# Fitting a helical minibinder to a bacterial immunity protein

The starting design is an 84-residue minibinder that lays two helices across immunity protein 10 of a polymorphic toxin system from Chitinophagaceae.

Target: MAYEYYLQAYLNQEPQEIQVDFIIALLTKYISSAGENFVDICFDHENGCTIFMDRNSKFIGNLTISRPCSGPDFSELIYQLMQTGNFIFFEPDGKYPIILSANIEAHLPPEMIETLGKPKTAVSKEHFFELLANAR

Starting binder: MEKEKLEKMMEWLQGLMEDLRELKNILRDEIEERKESGDPESKEEIKFLKKILRKVQKLETEVALVYYLVRKIIVEMEEEEEEQ

Structure prediction before any mutation:
């Protein structure tokens, strides 16, 4: 089944420009292969996924995680990725989107909030893991 | 609108998301194949394929947002039924 995690970053209702090197630095220890527009990451032989991103771009503001896996290393990586910018996290079957700080909500496009509803704010890494586990 | 019709919409949207994900994988593979060939003409083809891939990713995101909205409506209908 097709299933994606969506990470999108905004600043004052516009796509945020995050240096791609910050993202790659977080992915480096998990990279099993990479191409022009994707990175395959692996945590163990049962847990891995593909992240679609333009690796040759200087800046990015969104990540799509294809066939997301599970496990604590993956959940922590998502948390770390979201810390690099004003990200909103959502998934197709999610009950709510997730942000890491309440002030991020003001940066989101109004249309996105109208569609996704009010995001839940994670107040700690452990709270983020709980929100992620209960989102479906 | 009837809940049954919304549920059929969700099935259709799920299928569309699956097709778009498969298309992303096809485009990824085409880009990598041409990168490995090293043919100078491949550089223009890669640029074109990357443009298409960006558009397909944007389209997939929009479909996911529509799916999210329809599911939210169904949940609200179910909550109202439980309150009645």
């Amino acid at each position: 089944m097709a299933y994606e995690y969506y990470l999108q970053a905004y600043l004052n209702q516009e796509p945020q420009e995050i240096q791609v090197d910050f993202i790659i630095a977080l992915l480096t220890k998990y990279i099993s292969s990479a191409g022009e527009n994707f990175v395959d990451i692996c945590f163990d032989h049962e847990n891995g996924c593909t992240i679609f991103m333009d690796r040759n771009s200087k800046f990015i503001g969104n990540l799509t995680i294809s066939r997301p896996c599970s496990g604590p290393d993956f959940s922590e990586l998502i948390y770390q990725l979201m810390q690099t910018g004003n990200f909103i996290f959502f998934e197709p079957d999610g009950k709510y989107p997730i942000i890491l700080s309440a002030n991020i909500e003001a940066h989101l496009p109004p249309e996105m909030i109208e569609t996704l509803g009010k995001p839940k704010t994670a107040v700690s890494k452990e709270h983020f893991f709980e929100l992620l586990a209960n989102a479906r | 609108m009837e809940k049954e019709k919304l549920e059929k919409m969700m099935e259709w949207l799920q299928g569309l998301m699956e097709d778009l994900r498969e298309l992303k994988n096809i485009l990824r593979d085409e880009i990598e194949e041409r990168k490995e060939s090293g043919d100078p003409e491949s550089k223009e083809e890669i640029k074109f394929l990357k443009k298409i891939l960006r558009k397909v990713q944007k389209l997939e995101t929009e479909v996911a947002l529509v799916y999210y909205l329809v599911r939210k409506i169904i949940v609200e209908m179910e909550e109202e039924e439980e309150e009645q």

Helix 1 runs past the target's Glu4, Phe38 and Phe52, while helix 2 crosses its Tyr6 and reaches Phe90, Pro92 and Leu116. Every structure and effect here comes from computer prediction, with nothing measured. Each candidate makes substitutions in the baseline, the best binder so far.

## 1. Val66Lys

Problem: Val66, on helix 2, has no steady target contact. Does Val66Lys improve predicted recognition?

Solution: No, it worsens sharply. The model cannot place the binder confidently, which the contacts don't explain.

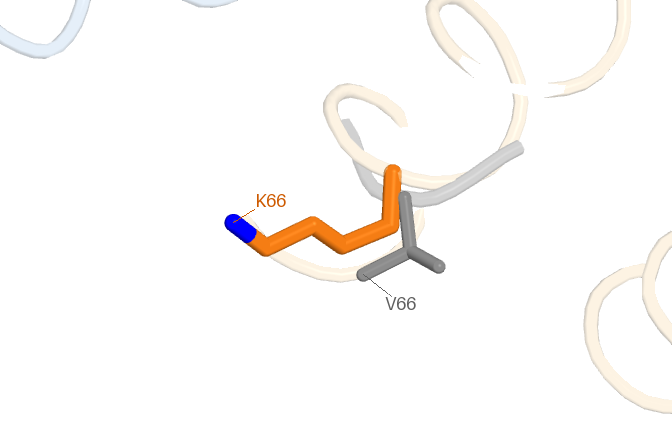
Val66Lys, with no target residue close enough to draw; close-ups show old side chains gray, new ones orange and target residues blue. The close-ups each come from a single predicted structure, whose polar contacts are dashed; only those that persist from model to model count as bonds in the text.

## 2. Arg28Phe

Problem: Arg28, on helix 1, rests against target Phe38. Does Arg28Phe hold the target more firmly in the model?

Solution: No, far less firmly, with no reliable pose. A rigid ring may fit poorly where a flexible, polar chain lay.

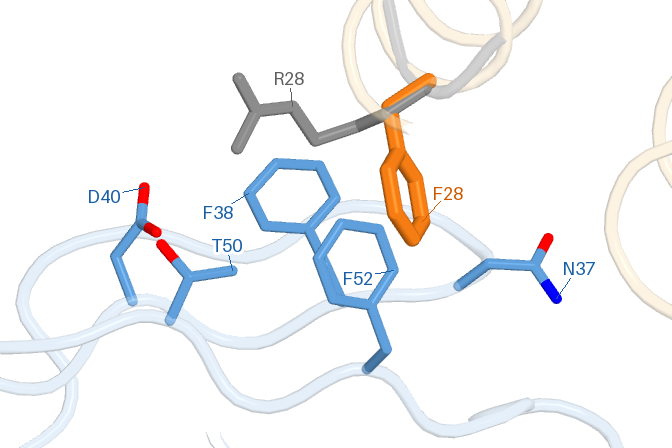
Arg28Phe overlaid on the earlier pose, near target Phe38 and Phe52.

## 3. Leu65Ala and Tyr68His

Problem: On helix 2, Leu65 touches target Phe90, Thr115 and Leu116, and Tyr68 meets target Pro92 and Leu116. Is this pair a predicted upgrade or downgrade?

Solution: A large downgrade, with no convincing placement. Shrinking both side chains probably leaves the hydrophobic patch underfilled.

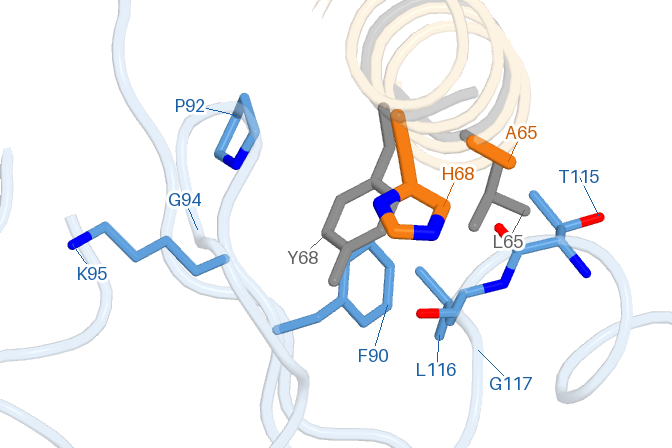
Leu65Ala and Tyr68His overlaid on the earlier pose, near target Phe90, Pro92 and Leu116.

## 4. Lys24Leu, Glu32Asn and Leu53Tyr

Problem: Lys24 forms a salt bridge with target Glu4, while Glu32 and Leu53 touch target Phe38 and Asn37, respectively. Do these substitutions improve modelled recognition?

Solution: No, it falls steeply and the pose becomes uncertain. Losing the salt bridge may contribute, though no substitution is isolated.

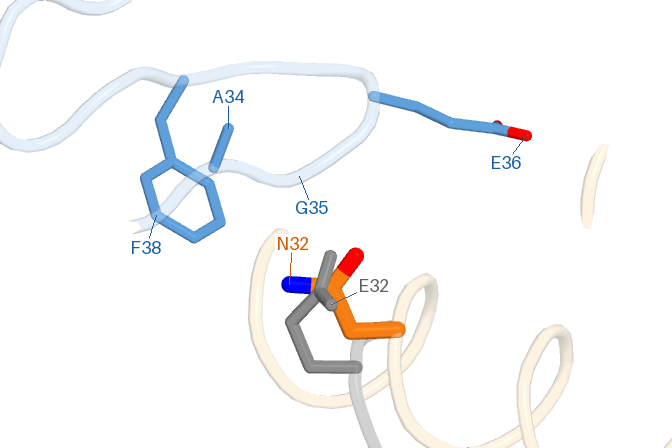
Glu32Asn near target Glu36 and Phe38.

## 5. Glu22Ala and Lys58Glu

Problem: Neither Glu22 (helix 1) nor Lys58 (helix 2) steadily touches the target. Is the target expected to be held more firmly with both replaced?

Solution: Yes, more firmly, and this becomes the baseline. Neither new residue makes steady contact, but the pose shifts, bringing the binder's Gln14 and Met17 against target Tyr3. The benefit seems indirect.

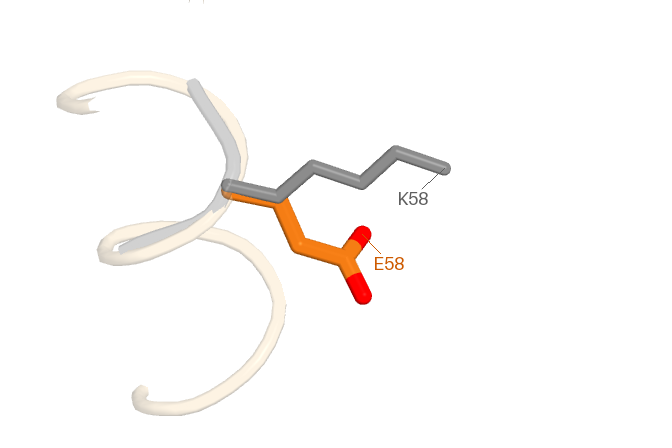
Lys58Glu, with no target residue close enough to draw.

## 6. Glu32Gln, Tyr67His and Arg71Tyr

Problem: Glu32 hydrogen-bonds to the backbone of target Glu36. Tyr67 and Arg71 grip the target's Pro92–Gly94 loop, with Arg71 salt-bridging its Asp93. Is this trio a computed upgrade or downgrade?

Solution: A large downgrade, without a trustworthy pose. Disrupting the loop's polar network is one plausible cause.

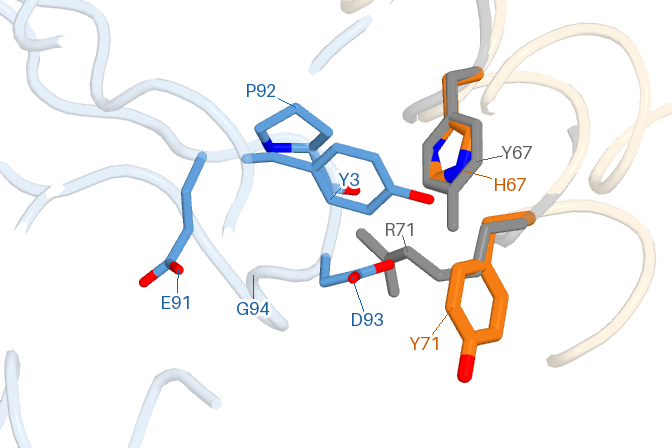
Tyr67His and Arg71Tyr overlaid on the earlier pose, near target Pro92 and Asp93.

## 7. Glu32Ile, Ile46Val and Leu65Glu

Problem: Glu32 lies against target Gly35 and Phe38, Ile46 grazes target Glu36, and Leu65 occupies the hydrophobic patch. Does predicted recognition improve?

Solution: No, it is much worse, and no clear pose emerges. Burying a charge at position 65 is probably costly, though the other substitutions may contribute.

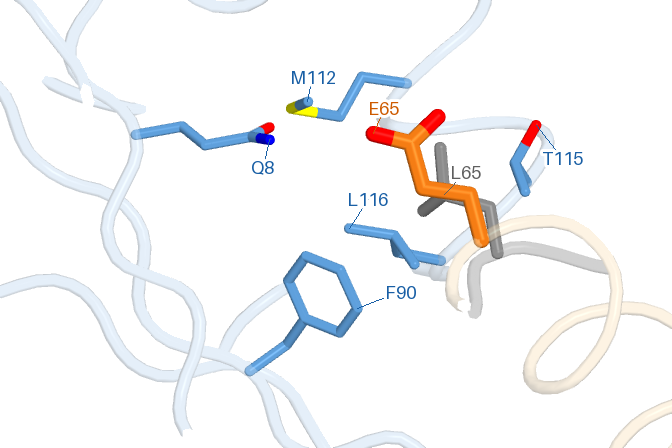
Leu65Glu near target Phe90, Met112 and Leu116.

## 8. Val66Lys

Problem: Val66 still lacks a steady contact in the shifted pose. Does Val66Lys now give a firmer predicted hold?

Solution: Yes, and it joins the baseline. Lys66 only brushes target Glu111, while the binder's Glu60 hydrogen-bonds to target Tyr6 and its Leu69 meets target Thr115. Opposite charges may help, but the contrast with candidate 1 suggests that the effect depends on the surrounding design.

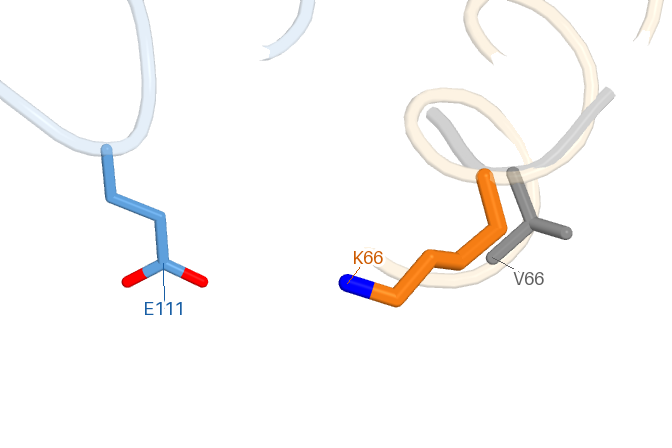
Val66Lys near target Glu111.

## 9. Lys24Thr, Arg28Phe and Tyr68His

Problem: Lys24 pairs with target Glu4, Arg28 lies on target Phe38 and Phe52, and Tyr68 hydrogen-bonds to the backbone of target Tyr96. Is this a modelled upgrade or downgrade?

Solution: A steep downgrade, with no dependable placement. Contacts on both helices are disturbed at once, so blame is hard to assign.

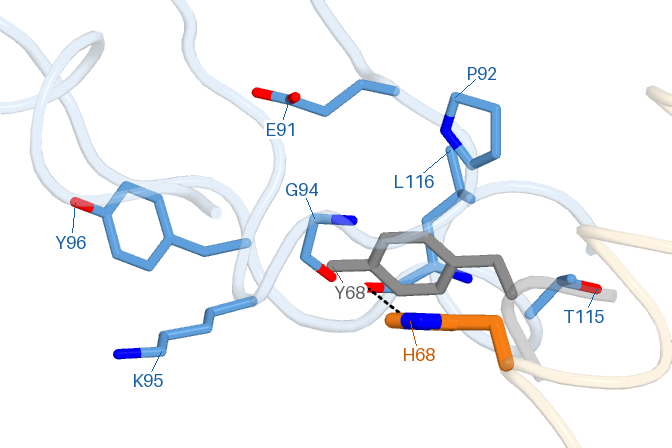
Tyr68His near target Pro92, Tyr96 and Leu116.

## 10. Lys50Arg

Problem: Lys50, on helix 2, forms salt bridges with target Glu36 and Asp54. Does Lys50Arg improve computed recognition?

Solution: No, it is about the same, so lysine stays. Arginine keeps both bridges and hydrogen-bonds to target Asn37, while the binder's Glu32 loses its backbone bond. Either positive side chain seems to suit this acidic spot.

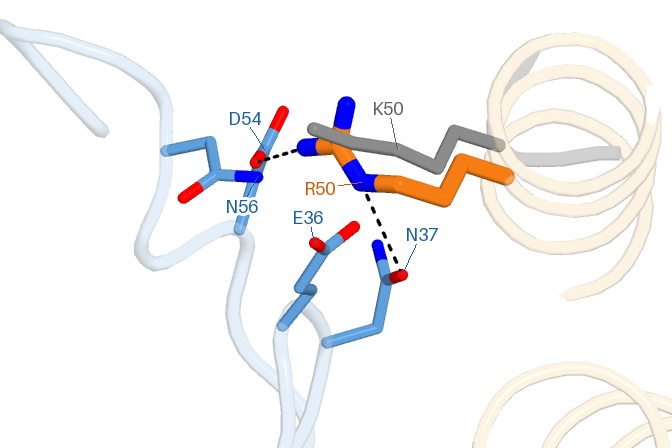
Lys50Arg near target Glu36, Asn37 and Asp54.

## 11. Arg28Phe, Gln57Met and Arg71His

Problem: Arg28 covers target Phe38 and Phe52, Gln57 skims that same Phe52, and Arg71 bonds to the backbone of target Pro92 and Gly94. Is the predicted hold firmer with these replaced?

Solution: No, far weaker, and the pose is unresolved. Histidine probably lacks arginine's reach, although Arg28Phe alone has already proved disruptive.

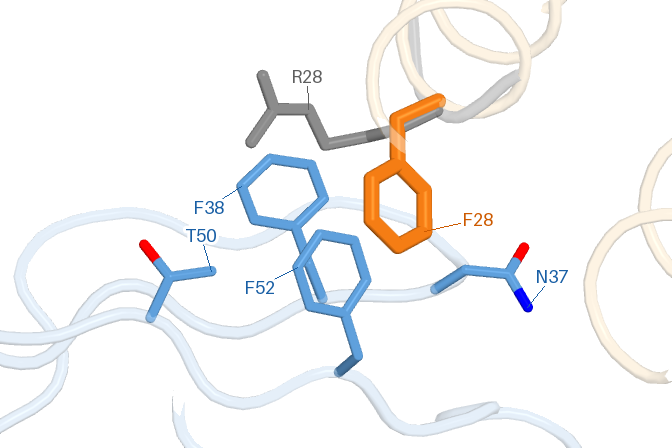
Arg28Phe overlaid on the earlier pose, near target Phe38 and Phe52.

## 12. Gln57Met

Problem: Gln57, midway along helix 2, only grazes target Phe52. Is Gln57Met alone a predicted upgrade or downgrade?

Solution: A large downgrade. Methionine does settle against target Phe52, but the binder's Thr61 loses contact with target Tyr6. The added hydrophobic contact may come at the expense of how the helix sits.

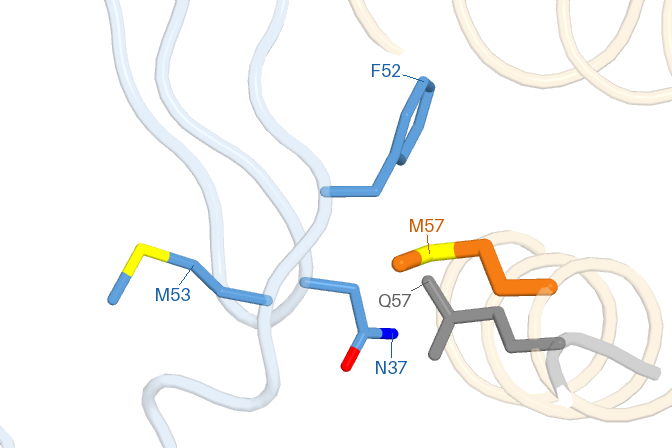
Gln57Met near target Asn37, Phe52 and Met53.

## 13. Gln57Leu, Leu65Tyr and Tyr68Asp

Problem: Gln57 sits near target Phe52, while Leu65 and Tyr68 both touch target Leu116. Does this combination improve modelled recognition?

Solution: No, it drops sharply, leaving no credible pose. Tyrosine may crowd the patch, while aspartate removes a ring's worth of packing.

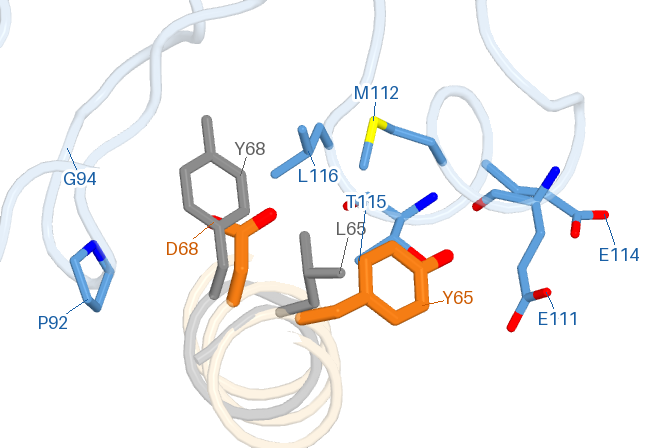
Leu65Tyr and Tyr68Asp overlaid on the earlier pose, near target Pro92, Met112 and Leu116.

## 14. Gln14Leu, Glu32Arg and Leu65Ser

Problem: Gln14 brushes target Tyr3, Glu32 bonds to the backbone of target Glu36, and Leu65 nestles among target Phe90, Met112 and Leu116. Is a firmer hold expected?

Solution: No, a much weaker one, with uncertain placement. Small, polar serine probably suits the patch poorly, though the charge reversal at position 32 could also matter.

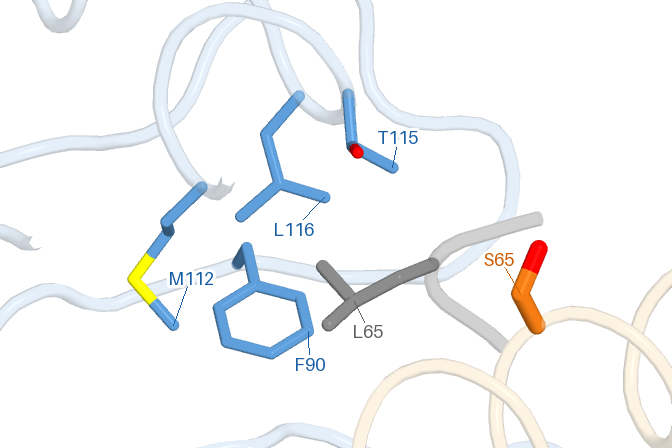
Leu65Ser near target Phe90, Met112 and Leu116.

## 15. Lys24Thr, Glu32Ala and Lys50Arg

Problem: Lys24 pairs with target Glu4, while Glu32 and Lys50 both engage target Glu36. Is this a computed upgrade or downgrade?

Solution: A large downgrade, with no settled pose. Lys50Arg is neutral alone, so suspicion falls on the shortened side chains at positions 24 and 32.

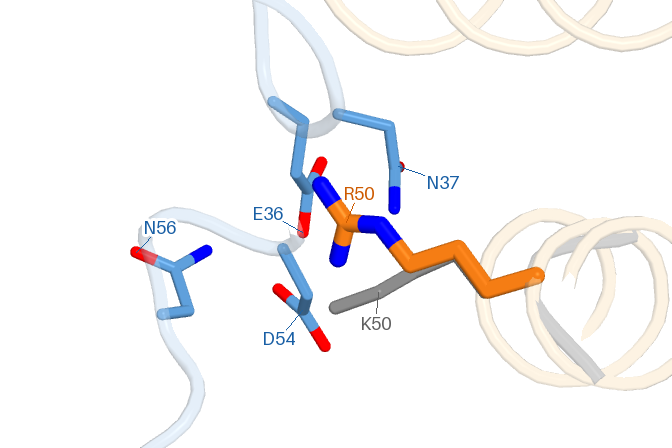
Lys50Arg overlaid on the earlier pose, near target Glu36 and Asp54.

## 16. Arg28Phe

Problem: In this baseline, Arg28 spans target Phe38 and Phe52. Does Arg28Phe alone improve predicted recognition here?

Solution: No, it again worsens greatly, with no reliable placement. Aromatic neighbours apparently don't guarantee room for another ring.

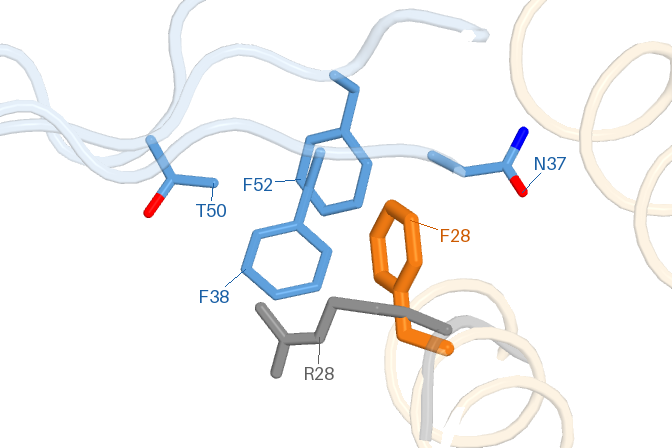
Arg28Phe overlaid on the earlier pose, near target Asn37, Phe38 and Phe52.

## 17. Arg21Tyr, Arg28Gln and Lys72Met

Problem: On helix 1, Arg21 touches target Glu4 and Arg28 lies on target Phe38 and Phe52. Lys72, on helix 2, has no steady contact. Is the modelled hold firmer with all three replaced?

Solution: Yes, firmer, making this the baseline. Tyr21 packs against target Ala2, Glu4 and Phe52 and hydrogen-bonds to target Ser66. Gln28 keeps the aromatic contacts and bonds to the backbone of target Asn37, while Met72 skims target Gly94 and Lys95. The binder's Glu60 loses its bond to target Tyr6. Helix 1 appears better seated, but no single substitution can claim the gain.

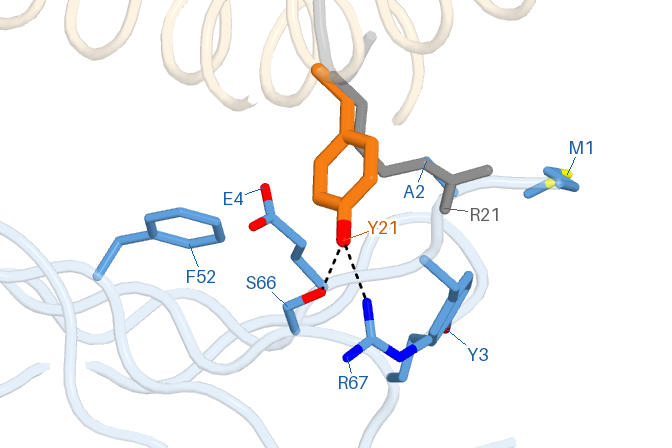
Arg21Tyr near target Ala2, Glu4, Phe52 and Ser66.

## 18. Tyr68His

Problem: Tyr68 touches target Gly94 and Leu116 and bonds to the backbone of target Tyr96. Is Tyr68His alone a predicted upgrade or downgrade?

Solution: A large downgrade. Histidine contacts target Pro92 and Leu116 but misses that backbone bond, and the binder's Tyr67 and Arg71 lose hydrogen bonds to the nearby loop. Tyrosine's length and hydroxyl seem to anchor this end.

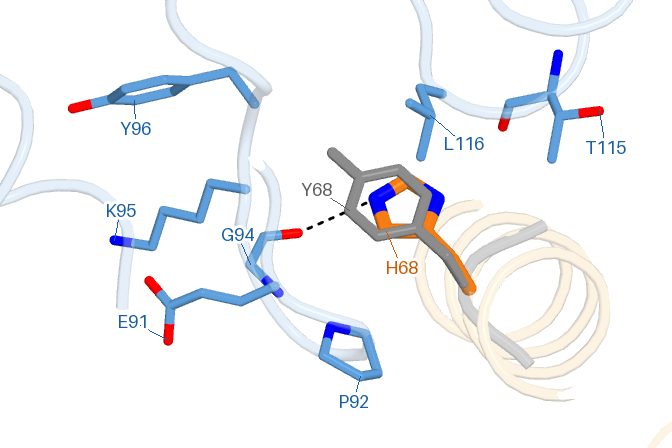
Tyr68His near target Pro92, Gly94, Tyr96 and Leu116.

## 19. Glu60Tyr

Problem: Glu60, on helix 2, sits close to the like-charged target Glu4. Does Glu60Tyr improve computed recognition?

Solution: No, it worsens sharply and the pose becomes doubtful. Any relief from repulsion may be outweighed by tyrosine's bulk.

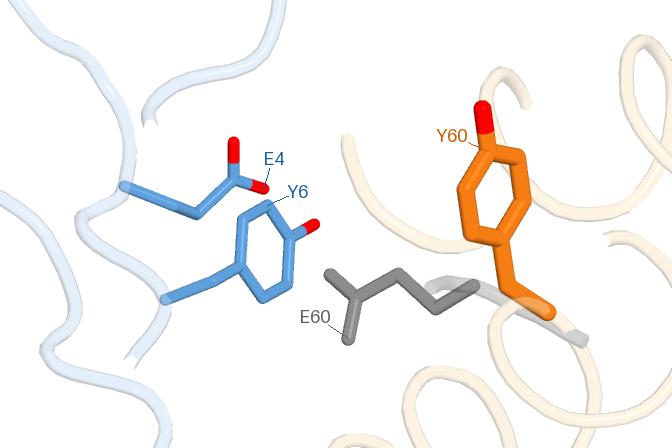
Glu60Tyr near target Glu4 and Tyr6.

## What this target wants

The best design is candidate 17, carrying Arg21Tyr, Glu22Ala, Arg28Gln, Lys58Glu, Val66Lys and Lys72Met. It has a confidently modelled interface and is predicted to bind far better than the start.

Final binder: MEKEKLEKMMEWLQGLMEDLYALKNILQDEIEERKESGDPESKEEIKFLKKILRKVQELETEVALKYYLVRMIIVEMEEEEEEQ

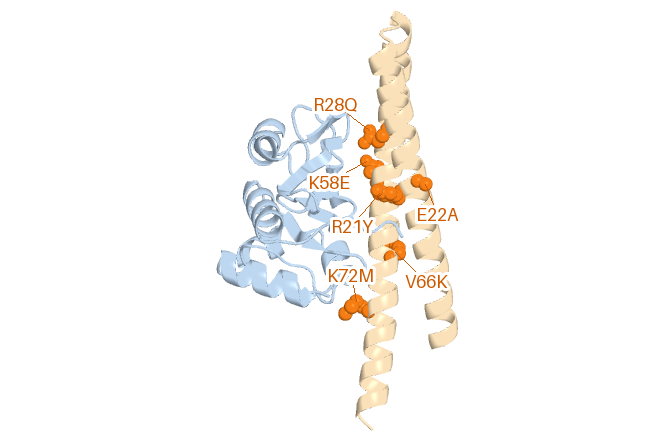
The final complex, with the target pale blue, the binder pale orange and side chains that differ from the start as orange spheres.

On helix 1, the predictions favor Tyr21 and flexible, polar Gln28 around target Phe52, though these arrive together. Lys24 pairs with target Glu4, and Glu32 bonds to the target's backbone.

On helix 2, they favor a positive charge at position 50 for target Glu36 and Asp54, and polar Gln57, which ends up hydrogen-bonded to target Thr64. Leu65 fills the hydrophobic patch, Tyr68 reaches the target's Tyr96 backbone, and Tyr67 and Arg71 hold its Asp93 loop. Support for positions 24, 32, 65, 67 and 71 comes only from contacts and combined substitutions.

The clearest predicted things to avoid are phenylalanine at 28, methionine at 57, tyrosine at 60 and histidine at 68, each costly on its own.